# Editing a minibinder against an ascorbate-specific EIIA protein

The target is the EIIA component of an ascorbate-specific phosphotransferase system from Gammaproteobacteria. Such proteins relay a phosphoryl group during ascorbate uptake.

Target sequence: MTIKELLIEADAIQVGVVESDWQRVIKLAARPLEAKGFISTEYSQAVIDNTLNHGAYYVFDEGIAIPHARPECGVRRNCFSLVVLEKPIPFADSEKADIVIMFGARDSNAHIEEGIRSIVALLDNNDTMAKLRMARSREEVVALL

The binder has 80 residues and starts as: MKTAEEKIDEIIEKYAKDEEDKKLMKEIVDALKNKFEEIVGKELFEKYKDTKIWVVFVRSFLVMYETEEEKEKLLKKLKQ

Modelled complex:
Amino acid sequence: MTIKELLIEADAIQVGVVESDWQRVIKLAARPLEAKGFISTEYSQAVIDNTLNHGAYYVFDEGIAIPHARPECGVRRNCFSLVVLEKPIPFADSEKADIVIMFGARDSNAHIEEGIRSIVALLDNNDTMAKLRMARSREEVVALL
Amino acid sequence: MKTAEEKIDEIIEKYAKDEEDKKLMKEIVDALKNKFEEIVGKELFEKYKDTKIWVVFVRSFLVMYETEEEKEKLLKKLKQ
Repeated sequence: MTIKELLIEADAIQVGVVESDWQRVIKLAARPLEAKGFISTEYSQAVIDNTLNHGAYYVFDEGIAIPHARPECGVRRNCFSLVVLEKPIPFADSEKADIVIMFGARDSNAHIEEGIRSIVALLDNNDTMAKLRMARSREEVVALL
Repeated sequence: MKTAEEKIDEIIEKYAKDEEDKKLMKEIVDALKNKFEEIVGKELFEKYKDTKIWVVFVRSFLVMYETEEEKEKLLKKLKQ
């Protein structure tokens, strides 16, 4: 399944989000995945703990964050959640990000496959990223993907 | 501009605890590259192996699997 199909399945596209606390953003991104049973209720805290323990290594200069934790921390299905923030924020001490793509992978092979095929194709297109930042509805995001 | 390979080498040099850890980290990176090519095929591997996303995913494995025991278990899984 594509990242578009996985986002739609999880009903996990949120745009125009106003939040300055990166821990709350992670919880917000996790909420639709929890509601569908794709991740356990412990996964979002595992993502927060991973960030606190190891830093926000998943934040890019282009303003993209890809928060995640180990599959063992409560991933039940491969899944993605997209949050587009009104204003970029730092994750812990990172550079700022306004495009947040949380993912959960069931194992290390899924981590490689889903992360590389889905996210790289999306993020190597600067035009797509610019349009995502201007999107004002779920439907606009779906049309871009 | 640094290549993805050069960036990964810097990550290993910066975070390796000793020479044994450095050797194990290099083995994991090689196993990840092999698994990546196996999963996506040669054409896509050549296209994406020098990307920032690839660097982030390599770093995630090196960061999340910190102890020698965790790295050895990961390496066994990657070679299956």

The target's site combines a helical stretch, from Ser108 to Asp124, with a largely looped region running from His54 to Glu72. All structures and binding effects here are computed, not measured. Each mutant is built on the best design so far, called the working design, and compared with it.

## L32V, I53M and E70T

Binder Leu32 touches target Ile112, binder Ile53 lies against target Phe60, Ile119, Val120 and Leu123, and binder Glu70 forms a salt bridge with target Arg70. With these edits, the binder is predicted to bind about as tightly, so the working design stays. Methionine keeps most of isoleucine's partners, while valine and threonine make little contact. The salt bridge seems dispensable here.

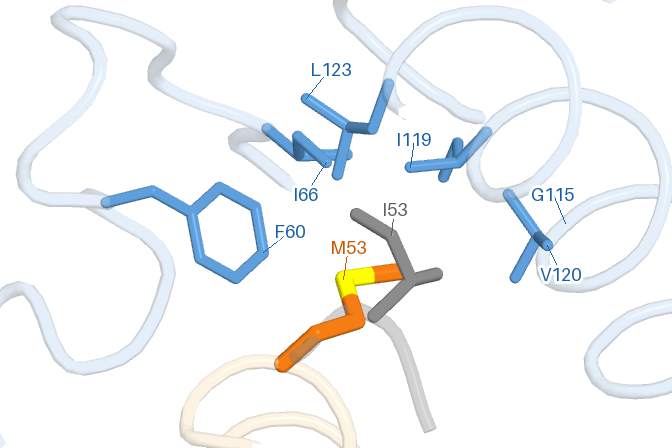
I53M near target Phe60, Ile119 and Leu123, with the old side chain gray, the new one orange and target residues blue. Here and below, any dashes link polar atoms that lie close in one sampled model; only those that persist from model to model count as bonds in the text.

## R59K and E70L

Binder Arg59 rests on target Tyr57, and binder Glu70 pairs with target Arg70. With both edits present, the modelled grip is about the same, and neither is kept. Lysine offers the ring a similar long chain, and leucine gives up the salt bridge at no evident cost.

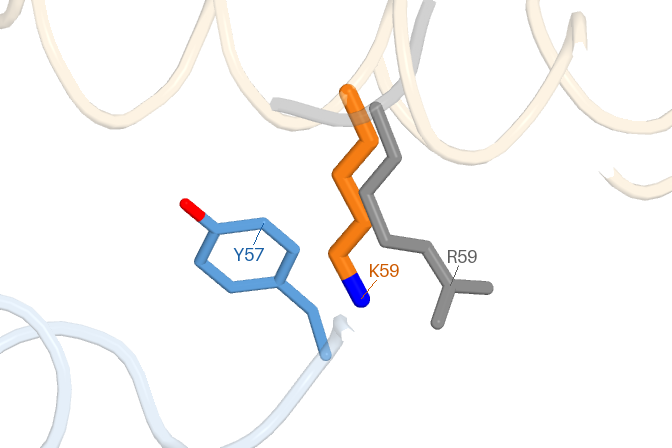
R59K beside target Tyr57.

## Y48M and K52I

Binder Tyr48 touches target Val120, while binder Lys52 lies on target Phe60 and forms a salt bridge with target Glu62. Of the two designs, the working design is the better predicted binder, and it stays. Methionine only grazes target Val120, and isoleucine only grazes target Asp61. Lost packing, lost charge pairing or both could be responsible.

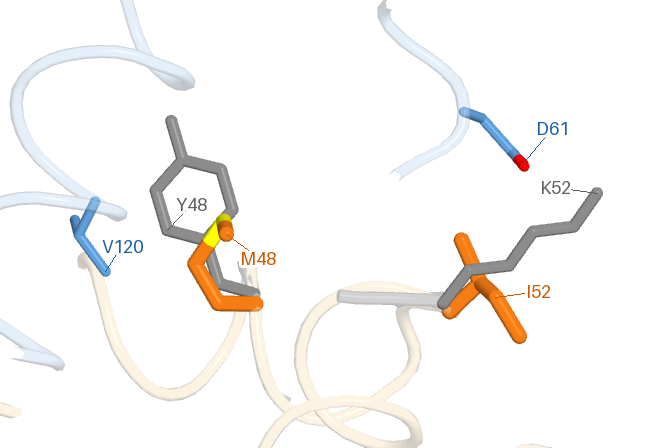
Y48M and K52I near target Val120 and Asp61, with the old binder laid onto the new pose.

## F36Y, F61I and Y65W

Binder Phe36 meets target Ile116, binder Phe61 meets target His111 and Ile112, and binder Tyr65 meets target Arg70. The model estimates little change in binding, so the edits are dropped. The new tyrosine preserves its contact. Isoleucine pulls back, while tryptophan spreads over target Pro71, Ser108 and His111, so a loss and a gain may cancel.

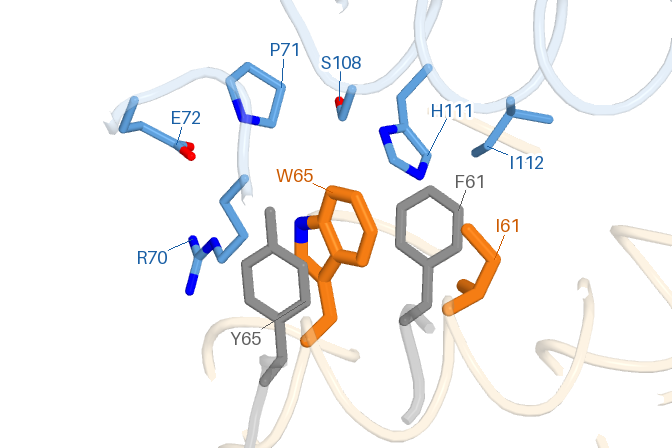
Y65W and F61I near target Pro71, Ser108, His111 and Ile112.

## S60K and E70Q

Binder Ser60 sits against target Tyr57 and His68, and binder Glu70 pairs with target Arg70. This mutant's predicted binding falls far below the working design's, and it is discarded. The model finds no reliable placement for the binder, so its contacts cannot be read. Since position 70 has tolerated other edits, suspicion falls on a long, charged lysine crowding the serine's space.

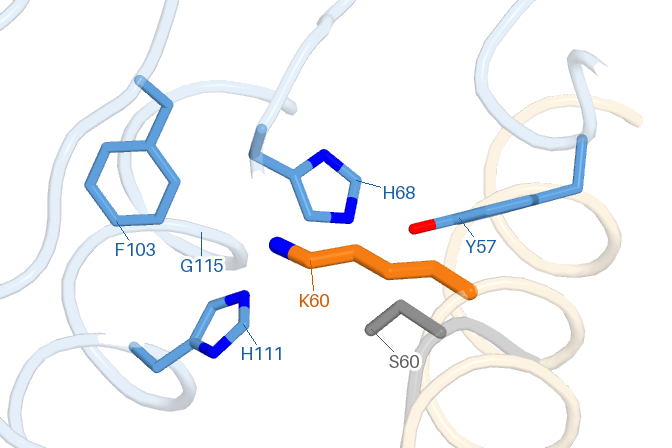
S60K near target Tyr57, His68 and His111.

## K35A and V63L

Binder Lys35 touches target Ile112, and binder Val63 touches target His54. Predicted affinity comes out level, and the working design stands. Alanine barely reaches the target, while the leucine residue keeps its histidine contact and adds a hydrogen bond involving backbone. These small changes may offset each other.

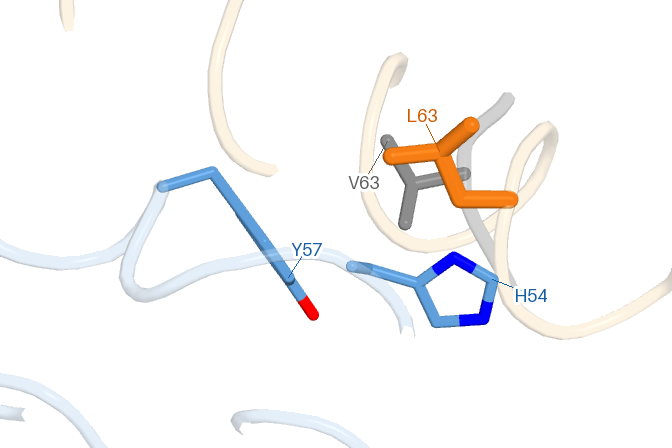
V63L beside target His54 and Tyr57.

## F36L and Y48N

Binder Phe36 and Tyr48 contact target Ile116 and Val120, respectively. With these edits, the binder appears in the model to bind just as tightly, and neither is adopted. Leucine reaches target Ile112 and Ile116, and asparagine also meets the latter. Neither aromatic ring looks essential at this stage.

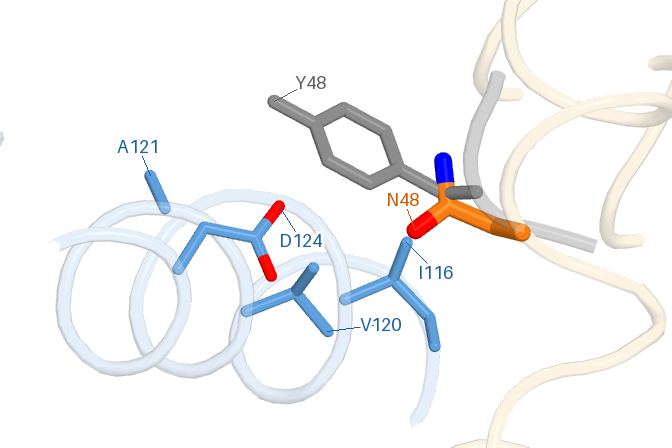
Y48N near target Ile116, Val120 and Asp124.

## F57Y and R59L

Binder Phe57 lies against target His111 and Gly115, and binder Arg59 against target Tyr57. With this pair, the binder's hold is expected to stay much the same, so the working design remains. The new tyrosine hydrogen-bonds to the backbone of target Ile112 and touches more of that helix, while leucine keeps arginine's contact. Extra contacts need not improve a prediction, perhaps because a buried hydroxyl must first shed water.

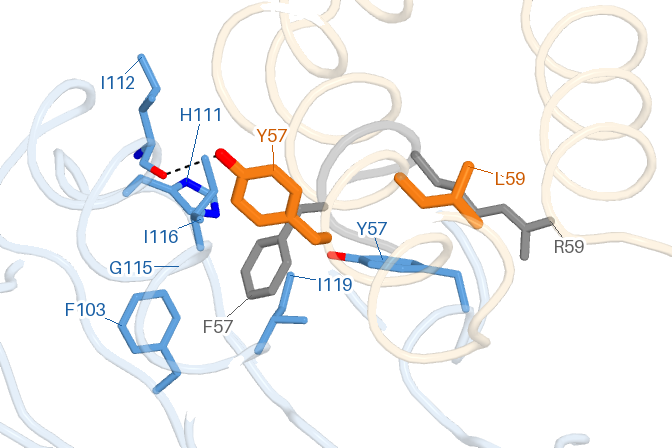
F57Y and R59L near target Tyr57, Ile112, Gly115, Ile116 and Ile119.

## F57Y, Y65W and L78V

Binder Phe57 touches target His111 and Gly115, binder Tyr65 touches target Arg70, and binder Leu78 grazes target Ser108 and Ile112. Neither mutant nor working design is the clearly better predicted binder, so nothing is kept. Tyrosine now meets target Gly115 and Ile119, tryptophan adds target Pro71, and valine settles on target Ile112. Larger rings again bring no apparent benefit.

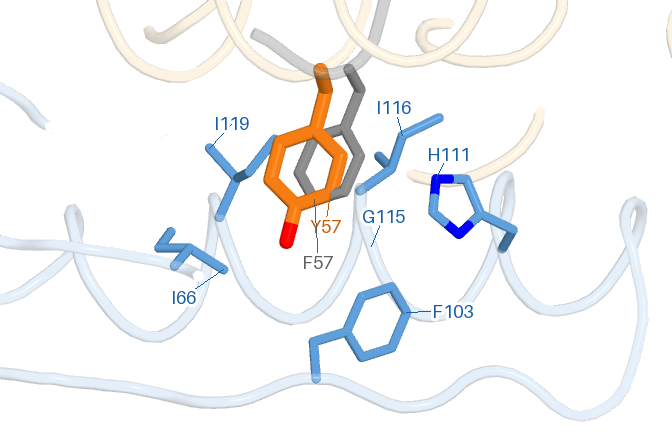
F57Y near target His111, Gly115 and Ile119.

## F57M, R59Y and K77L

Binder Phe57 contacts target His111 and Gly115, binder Arg59 contacts target Tyr57, and binder Lys77 hardly reaches target Glu72. The model estimates that these edits boost binding, and the mutant becomes the working design. Methionine moves onto target Ile116, tyrosine keeps arginine's partner, and leucine meets target Ser108. Binder Phe36 and Val40 also gain contact with target Val120. Closer nonpolar packing along the target helix may explain the gain, though no edit is isolated.

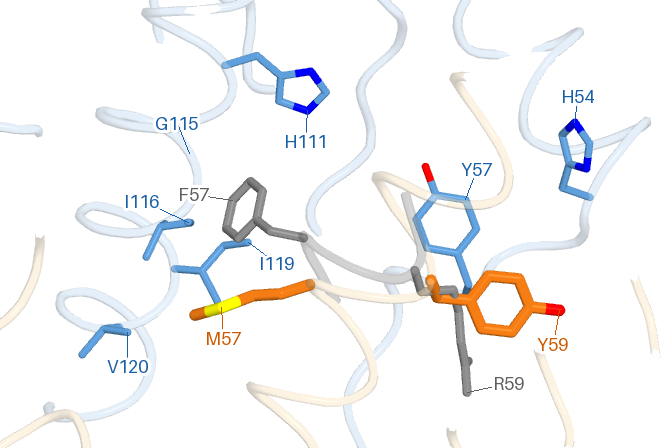
F57M and R59Y near target Tyr57, Gly115 and Ile116.

## Y48Q and E66A

In the new working design, binder Tyr48 touches target Val120 and hydrogen-bonds to target Asp124, while binder Glu66 hydrogen-bonds to target His54. The mutant's computed binding is far weaker, and it is set aside. Glutamine only brushes the aspartate, and alanine has no lasting contact. Losing hydrogen bonds on both sides of the site may be the cost. Asparagine was tolerated at 48 in the earlier design, so the lost tyrosine alone may not explain it.

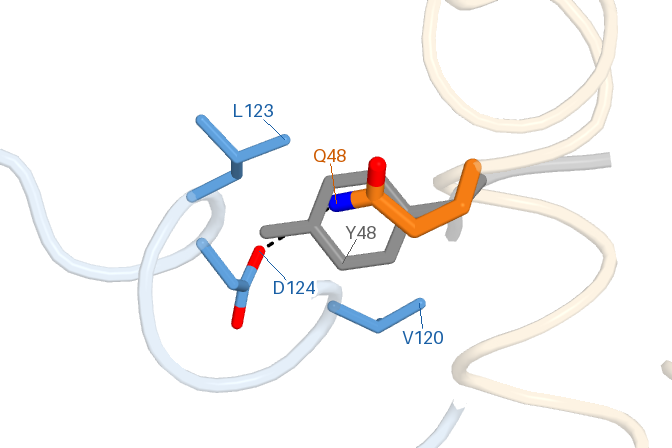
Y48Q near target Val120, Leu123 and Asp124.

## I53N and V56T

Binder Ile53 now touches target Leu123, and binder Val56 touches target Phe60. Predicted affinity goes up, and both edits enter the working design. Asparagine rests on target Phe60 and hydrogen-bonds to target Glu62 and the backbone of target Asp61. Threonine keeps valine's contact and adds target Tyr58. This loop offers polar partners that a hydrocarbon side chain cannot use, which plausibly favors the pair.

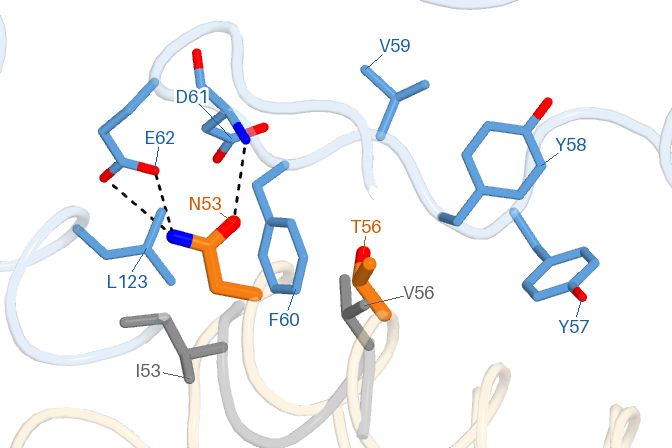
I53N and V56T near target Tyr58, Phe60, Asp61 and Glu62.

## Y59I and S60Q

Binder Tyr59 lies on target Tyr57, and binder Ser60 lightly touches target Tyr57, Tyr58, Ile66 and His68. With these edits, the binder is predicted to bind far less tightly, and both are dropped. Isoleucine keeps tyrosine's partner and glutamine presses on target His68, while binder Tyr15 loses target His54. Position 59 has accepted varied residues, whereas both mutants that enlarge 60 fare badly, suggesting limited room there.

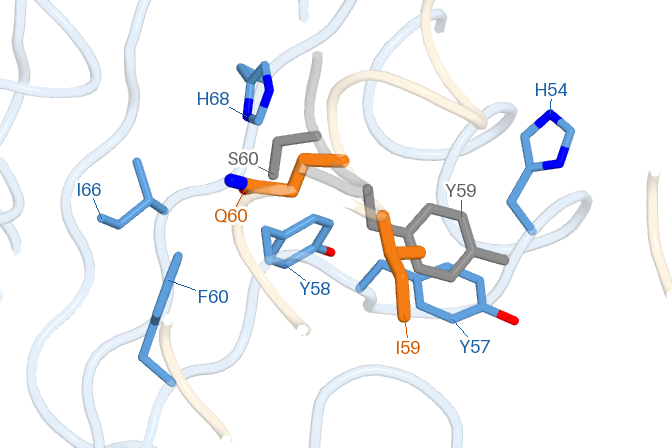
S60Q and Y59I near target Tyr57, Tyr58 and His68.

## N53H and K73E

Binder Asn53 touches target Phe60 and hydrogen-bonds to target Asp61 and Glu62, while binder Lys73 forms a salt bridge with target Asp107. With both edits present, the binder's hold is expected to loosen greatly, so the working design stays. Histidine keeps the bond to the target's glutamate and gains target Leu122 and Leu123, but loses the backbone bond. The new glutamate makes no steady contact, possibly because target Asp107 repels it. Either edit could account for the drop.

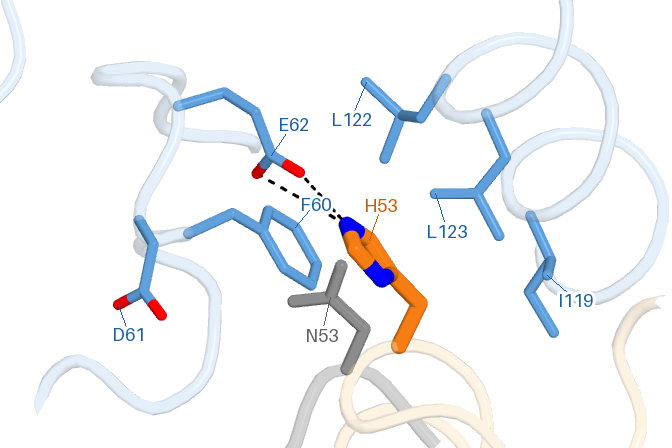
N53H near target Phe60, Asp61, Glu62, Leu122 and Leu123.

## V63S and L77F

Binder Val63 contacts target His54 and Tyr57, and binder Leu77 contacts target Asp107, Ser108 and Ile112. Of the two designs, the working design is by far the better predicted binder, and it remains. Serine loses the histidine, and phenylalanine trades leucine's partners for target Asn109. The serine may offer too little nonpolar surface, and the ring may fit poorly.

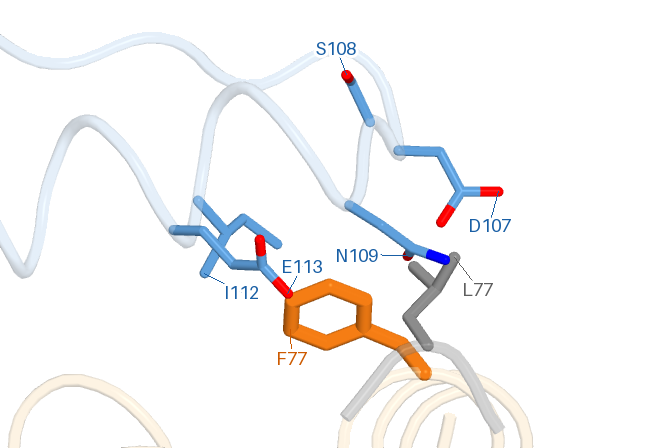
L77F near target Asp107, Ser108, Asn109 and Ile112.

## Y59R and M64V

Binder Tyr59 rests on target Tyr57, and binder Met64 touches target His68 and Phe103. The model estimates stronger binding, and both edits are carried forward. Arginine keeps tyrosine's contact and hydrogen-bonds to the backbone of target His54, while valine nestles against target Tyr57, Ala69 and Arg70. The starting design had this arginine without that bond, so the smaller valine, or earlier edits, may let the binder sit differently.

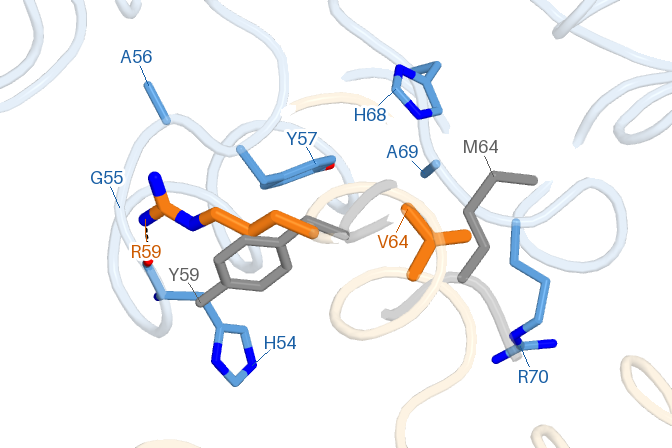
M64V and Y59R near target His54, Tyr57, Ala69 and Arg70.

## The resulting design

This mutant is the best overall, with a confidently modelled interface and far better predicted binding than the start. It carries I53N, V56T, F57M, M64V and K77L, with position 59 back at arginine.

Final sequence: MKTAEEKIDEIIEKYAKDEEDKKLMKEIVDALKNKFEEIVGKELFEKYKDTKNWVTMVRSFLVVYETEEEKEKLLKLLKQ

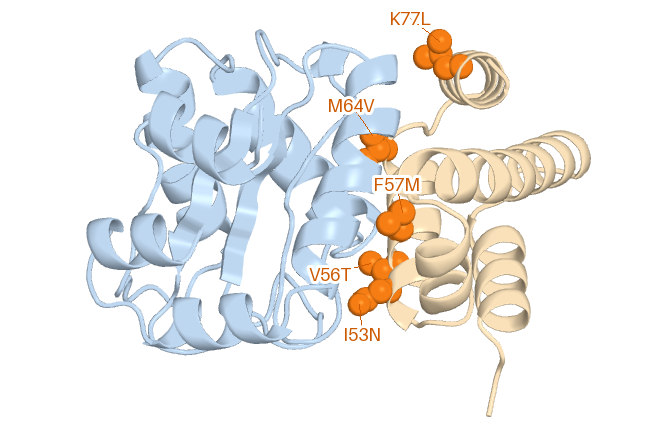
The whole final complex, with the target pale blue, the binder pale orange and side chains that differ from the start as orange spheres.

## What this target wants from a binder

Because edits always come in groups, preferences at single positions are inferences. The predictions favor nonpolar cover for target Ile112, Ile116, Ile119 and Val120, supplied by binder Phe36, Ile39, Val40, Met57, Phe61 and Leu77. Along the target's loops, they favor asparagine at binder position 53 for the Asp61 backbone, threonine at 56, small serine at 60, and compact nonpolar residues at 63 and 64 beside target Tyr57.

Around that core, the favored design keeps binder Tyr48 near target Asp124, binder Arg59 and Glu66 bonded to target His54, and positive charge at binder positions 52 and 73. Binder positions 59 and 70 appear fairly forgiving. The predictions argue against long side chains at binder position 60, and caution against a bulky ring at 77, serine at 63, an acid at 73, or removing the polar contacts at 48 and 66 together.